The target is a C1q domain-containing protein from Mytilus, possibly a single domain of it.

Target sequence: MRAATLQTFLHLQQQIDNSTEQVVMTAHPSSSSTKTGIIKFDNVAFSVGIANLSAFKSSGKFVCEKEGLYLFSVSIVSATNHAYFSMYQNNNVLSYTYIGYNSNNPSTLRYTGTAVHALQLRLNDSVWVYYDVPFHVESGFWSTFTIAKIK

Starting minibinder sequence: NHLSPEDKEVDKQIAKVFRSFLRTALKDAKSNLKSGELSKKQEKSHKKLKKDIKEGLKSDDLKDLLKFIKKNAKSFGLVNPLYQAFLDKVMAMN

A model of the two together, with the target as the first chain:
Amino acid sequence: MRAATLQTFLHLQQQIDNSTEQVVMTAHPSSSSTKTGIIKFDNVAFSVGIANLSAFKSSGKFVCEKEGLYLFSVSIVSATNHAYFSMYQNNNVLSYTYIGYNSNNPSTLRYTGTAVHALQLRLNDSVWVYYDVPFHVESGFWSTFTIAKIK
Amino acid sequence: NHLSPEDKEVDKQIAKVFRSFLRTALKDAKSNLKSGELSKKQEKSHKKLKKDIKEGLKSDDLKDLLKFIKKNAKSFGLVNPLYQAFLDKVMAMN
């Protein structure tokens, strides 16, 4: 009986320990505007394991607090022709993502660009998303930044 | 009741697990407080729990640790919902 109780608590504690190494976030822009610079996904709908969430919201940069392998997903909706964004790790560009173009269309059409990256992060590495050209980022649930620590 | 040496050792190991839980909860409460995402009620609960965990960690006795975790079970649940299975098992102990 006592040994079974111990094994149960060892198992439950291991599940807790595994969950405290979790890093996950789903975030959206809180407002729409045409901008250039770092894209801020400051409306955090869900988060686990990020101590400096306020710094993320103000700077737009995710700063790694727990080393490991991460998956990042960025999906951005825009009505701006030739809109594209880049993703960075520290100061190194990871990718450019073209959102859309239509030479014959009014500005009411929306397109979606999505980038997904698996990244090995060290402590204090930053990951961020940049307007390469001025474009309209659709706010709320239309545009999403997602982070998940795999390992 | 007189405990066998084996039962005393198992109880010591359960106490070590409870102390590990307290250290994890202290770390998570600190992390949540830095996040800026807590309501005023949640902040107050987390600050009180953080202070109380530091006091609870002064004991390595299973009965003391059990009583402490039971007393604060609601507050621990506010730190991380994934604690709930652990807390439910603690609440079921005599």

Nothing here comes from a binding experiment: every structure and every effect is a computed prediction.

The first variant is L3I+F21N+F86Y. In the starting binder, Leu3 sits in a loop and grazes the target's Arg2, Phe21 in helix 1 rests on the target's Ile16, and Phe86 in helix 4 covers the target's Phe9, Leu12 and Ile16. This variant scores far below the start and yields no reliable bound structure. Adding polar groups at two positions facing a hydrophobic surface may be responsible, though no single substitution can be blamed.

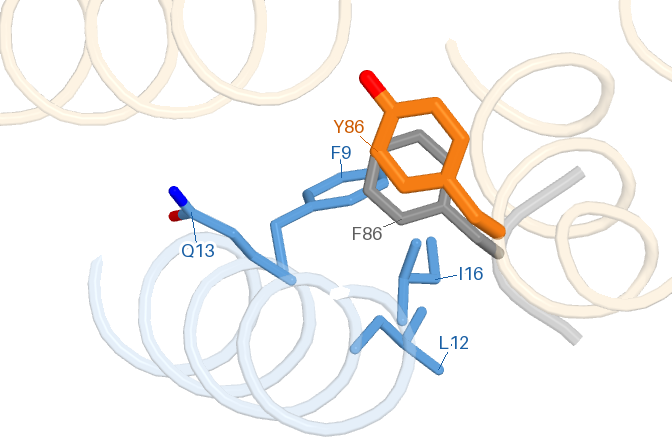
F86Y beside the target's Phe9, Leu12, Gln13 and Ile16, with the old side chain in gray, the new one in orange and target residues in blue. In every panel, a dashed line is a polar contact in that particular model; a bond that most other predictions lack is treated as absent in the text.

K27H+K34A replaces two lysines in helix 1. Lys27 forms a salt bridge with the target's Glu21, and Lys34 lies against the target's Ala51. The pair is expected to help, and the variant becomes the running best. His27 settles against the target's Gly49, Ala51, Glu65 and Lys66, hydrogen bonding to Glu65, while Ala34 meets the target's Leu53. The binder's Ser35 loses a backbone hydrogen bond to the target's Ala51, but its Lys30 now reaches that residue and its Ser31 reaches Gly49 and Ile50. Shorter side chains probably let the helix nestle against these target loops.

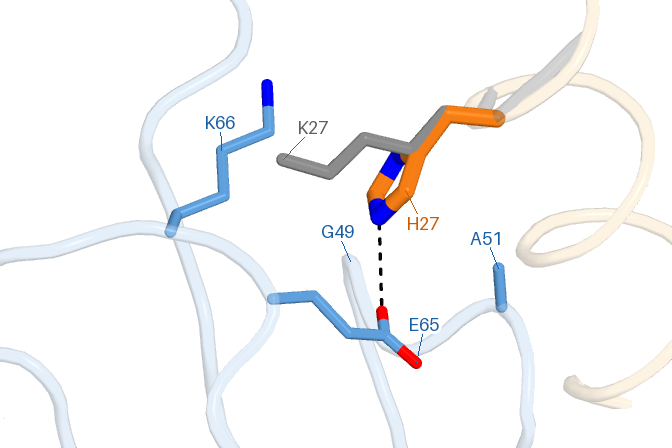
K27H with the target's Gly49, Ala51, Glu65 and Lys66, the old binder superimposed on the new pose.

F86I changes only the binder's Phe86, which in the running best touches the target's Phe9, Leu12, Gln13 and Ile16. The result is a poorer predicted binder and is set aside. Ile86 keeps the hydrophobic partners but no longer reaches Gln13. A smaller, branched side chain likely covers this patch less fully than a flat ring does.

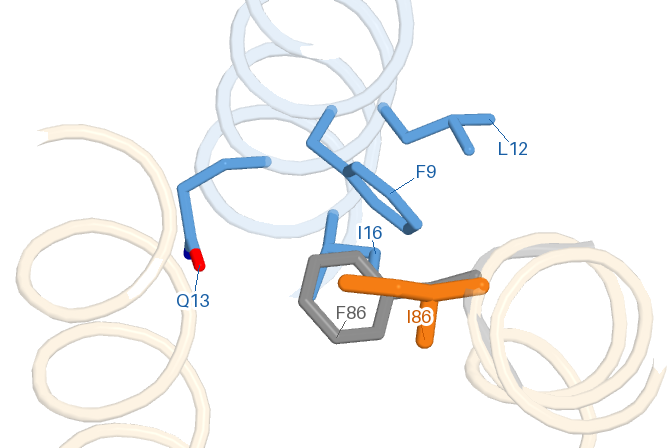
F86I and the target's Phe9, Leu12, Gln13 and Ile16.

Next comes D28E+L82V+K89L. Asp28 in helix 1 contacts the target's Thr20. In helix 4, Leu82 only brushes the target's Ile16 and Ser19, and Lys89 lies along its Thr8, Phe9 and Leu12. The variant is predicted to bind more tightly, so all three substitutions join the running best. Glu28 stays on Thr20, Val82 sits more firmly on Ile16 and Ser19, and Leu89 contacts Thr8 and Phe9. The binder's Ile14 shifts from the target's Thr5 to Phe9, and its Thr24 loses a hydrogen bond to the target's Gln13. Closer nonpolar packing is a plausible explanation, but the credit cannot be divided.

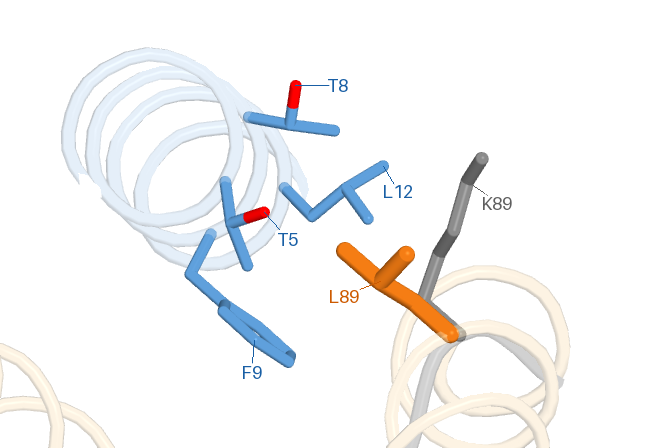
K89L near the target's Thr5, Thr8, Phe9 and Leu12.

T24V removes the hydroxyl from Thr24 in helix 1, now in only light contact with the target's Gln13, Ile16, Asp17 and Thr20. Predicted binding is about the same, and threonine stays. Val24 is similarly distant from Ile16, Asp17 and Thr20, and the binder's His27 loses some packing against the target's Glu65. The hydroxyl appears to contribute little in this pose.

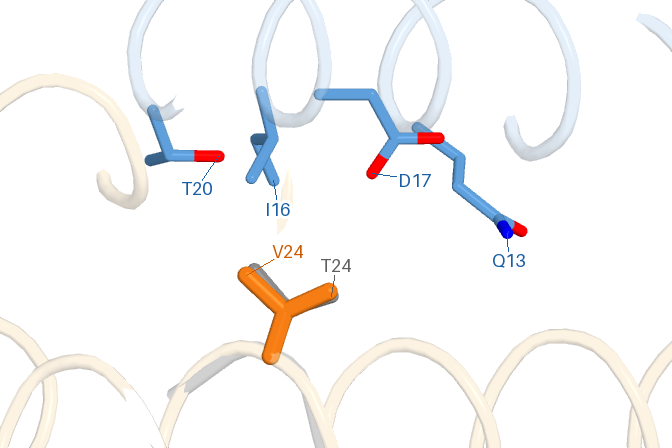
T24V with the target's Gln13, Ile16, Asp17 and Thr20.

F86H puts a different ring where the binder's Phe86 meets the target's Phe9, Leu12 and Ile16. It is expected to hurt badly and is not kept. His86 still touches Leu12 and Ile16 but loses Phe9. Together with the isoleucine result, this suggests that the site needs both size and hydrophobicity, and histidine is smaller and more polar than phenylalanine.

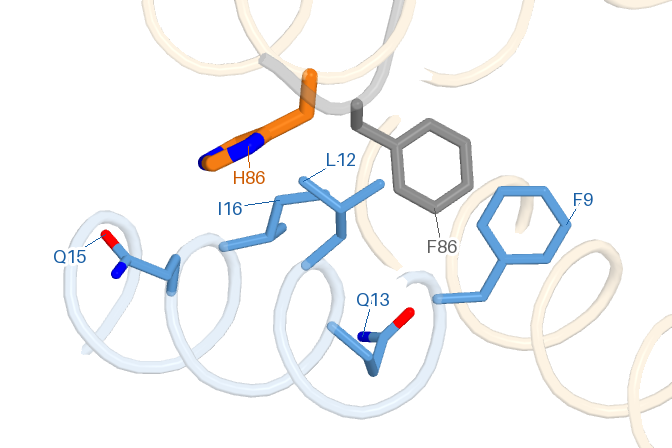
F86H among the target's Phe9, Leu12, Gln13, Gln15 and Ile16.

A34K restores the original lysine in helix 1, where Ala34 rests on the target's Leu53. This variant scores far below the running best, so alanine remains. Lys34 hardly reaches the target's Ala51 and Asn52, and the binder's His27 loses its hold on Ala51 and Glu65, hydrogen bond included. The long, charged side chain seems to disturb how this stretch of helix sits. Ala34 therefore matters in this design, apparently in part by supporting the contacts of His27.

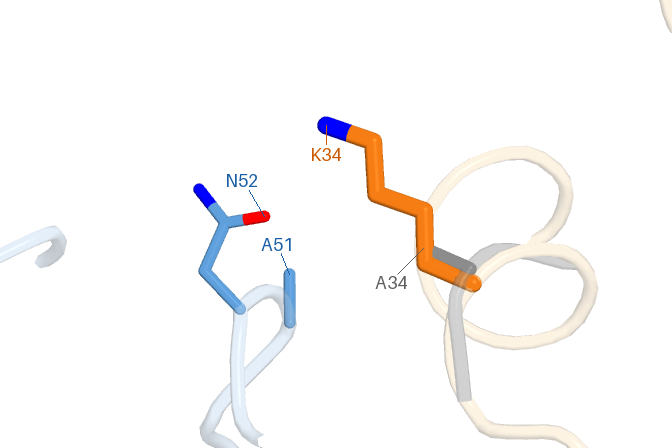
A34K with the target's Ala51 and Asn52, the old binder overlaid on the new pose.

D7Y+F86G alters two separate sites. Asp7 in helix 1 makes a salt bridge with the target's Arg2, and Phe86 covers the target's Phe9, Leu12 and Ile16. The variant is a much poorer predicted binder, with no dependable pose, and is dropped. Tyrosine cannot supply the negative charge, while glycine removes the ring entirely and tends to destabilize helices. Either could account for the loss.

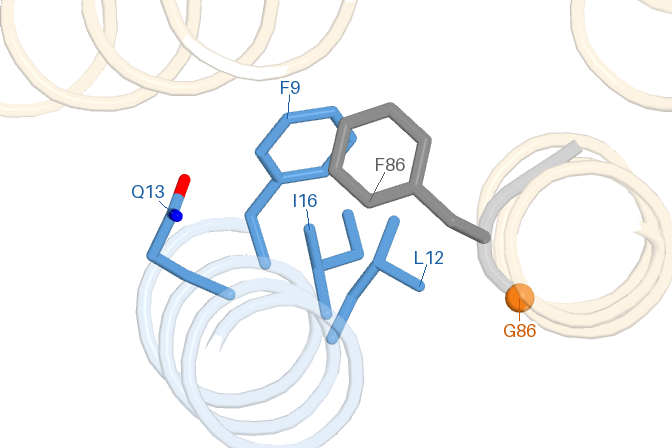
F86G facing the target's Phe9, Leu12, Gln13 and Ile16.

In Y83H, the residue replaced is Tyr83 of helix 4, which leans on the target's Ile16. The variant scores level with the running best and is not adopted. His83 keeps the Ile16 contact, although the binder's Val82 slips off the target's Ser19. This position evidently tolerates histidine more readily than position 86 does.

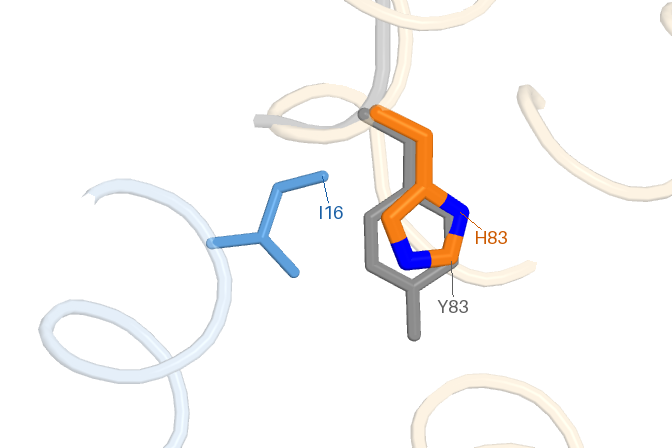
Y83H next to the target's Ile16.

D11M replaces Asp11 in helix 1, which, like Asp7, lies against the target's Arg2 and forms a salt bridge with it. The variant is predicted to bind far more weakly, and aspartate is retained. No trustworthy complex emerges, so there are no new contacts to inspect. Methionine cannot pair with arginine's positive charge, and since it is the only substitution, the salt bridge is probably an important anchor.

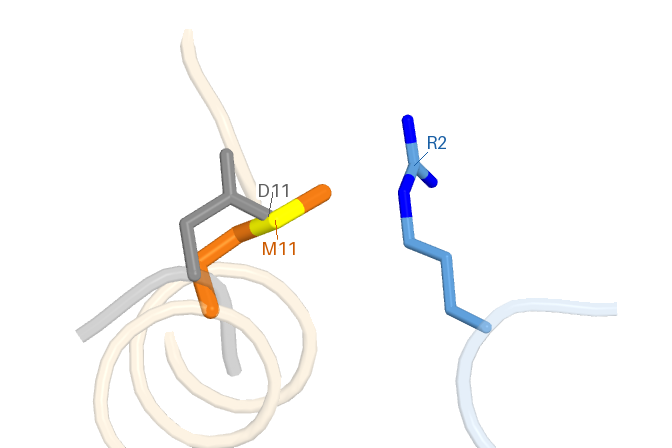
D11M and the target's Arg2.

L3Y+S31L+F86K touches three regions of the binder. Leu3 skims the target's Arg2, Ser31 in helix 1 fits against the target's Gly49 and Ile50, and Phe86 sits on its Phe9, Leu12 and Ile16. The combination is expected to hurt severely, gives no credible pose and is discarded. Lysine brings a charge to a hydrophobic patch, and leucine may crowd the loop that serine approaches closely, but these effects are not separated.

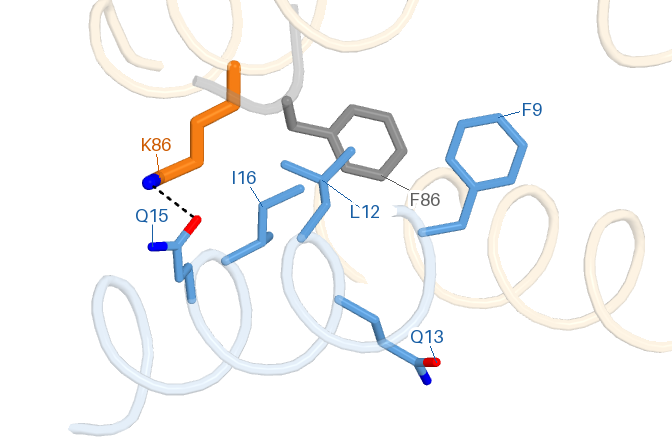
F86K with the target's Phe9, Leu12, Gln13, Gln15 and Ile16.

F18I swaps an aromatic for an aliphatic side chain in helix 1, where Phe18 contacts the target's Phe9. Predicted binding is essentially unchanged, so the running best stands. Ile18 also contacts Phe9, while the binder's Met93 gains the target's Thr5 and its Phe86 loses the target's Leu12. Hydrophobic contact seems sufficient here, with no need for a ring.

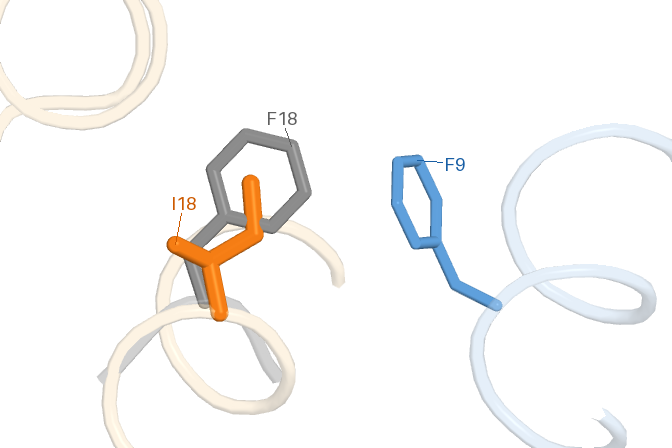
F18I beside the target's Phe9.

Y83F takes the hydroxyl off the binder's Tyr83, whose ring rests on the target's Ile16. The variant scores above the running best and takes its place. Phe83 touches the same Ile16, so the contacts alone do not explain the gain. A fully nonpolar ring may suit this spot better than either tyrosine or histidine, which both carry polar groups and fare alike.

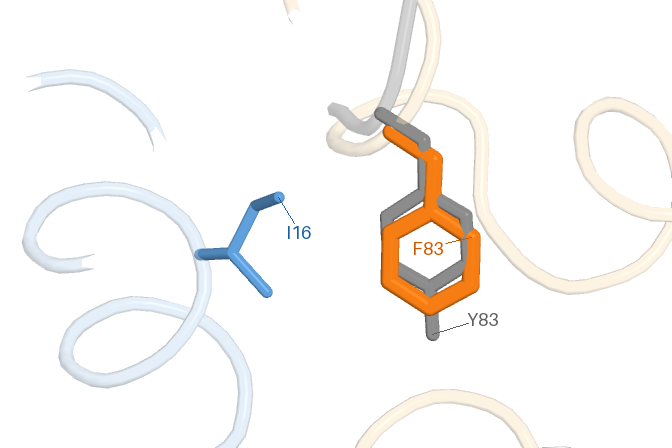
Y83F against the target's Ile16.

L89A shortens Leu89 in helix 4, which in the running best contacts the target's Thr8, Phe9 and Leu12. It is expected to make little difference, and leucine stays. Ala89 touches only Phe9. Meanwhile, the binder's Ile14 moves from the target's Phe9 back to Thr5, and its Thr24 regains the hydrogen bond to the target's Gln13. These adjustments may offset the lost packing, or bulk at position 89 may simply matter little.

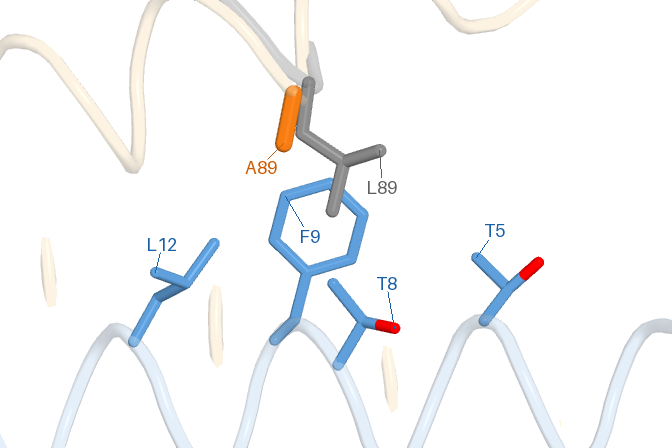
L89A with the target's Thr5, Thr8, Phe9 and Leu12.

E28Y+M93I replaces Glu28 in helix 1, which contacts the target's Thr20 and in the running best forms a salt bridge with its Lys66, and Met93, a loop residue lying on the target's Phe9. The variant is a far poorer predicted binder and is not carried forward. Tyr28 stays against Thr20 and hydrogen bonds to its backbone, and Ile93 still touches Phe9. The missing salt bridge is a likely cause, although the branched isoleucine could also contribute.

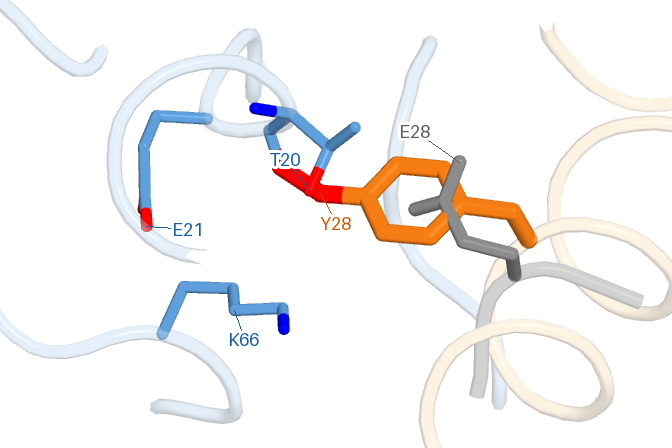
E28Y near the target's Thr20, Glu21 and Lys66.

The best design overall carries K27H+D28E+K34A+L82V+Y83F+K89L. It is predicted to bind far more tightly than the start, and its interface is modelled with confidence.

Final sequence: NHLSPEDKEVDKQIAKVFRSFLRTALHEAKSNLASGELSKKQEKSHKKLKKDIKEGLKSDDLKDLLKFIKKNAKSFGLVNPVFQAFLDLVMAMN

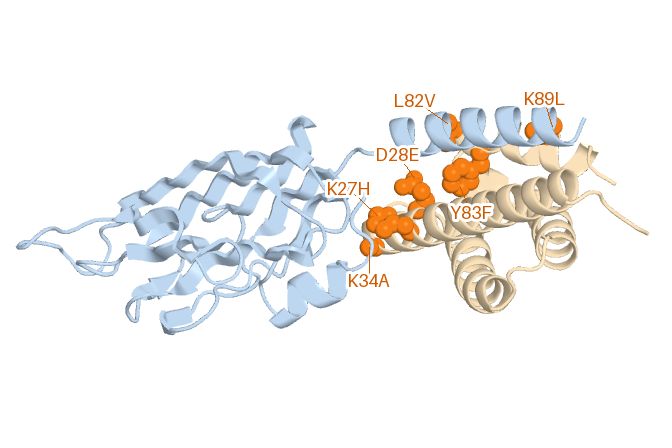
The whole final complex, with the target in pale blue, the binder in pale orange and the side chains that differ from the start as orange spheres.

The predictions favor a binder that covers the target's helical stripe of Leu6, Phe9, Leu12 and Ile16 with nonpolar side chains. The binder's Val10, Ile14, Val17, Phe21, Val90 and Met93 all line this surface, but the clearest preferences are for phenylalanine at position 86 and, less strictly, at 83. Binder positions 18, 24 and 89 accept the nonpolar replacements tried.

Around that core, the predictions favor acidic binder residues opposite the target's basic ones: Asp11, alongside Asp7, at Arg2, and probably Glu28 at Lys66. Against the target's loops and Leu53, they favor a small Ala34, accompanied by His27 hydrogen bonding to the target's Glu65 and a compact Ser31. The things to avoid are a smaller or more polar side chain at binder position 86, loss of the charge at 11, and a long lysine at 34.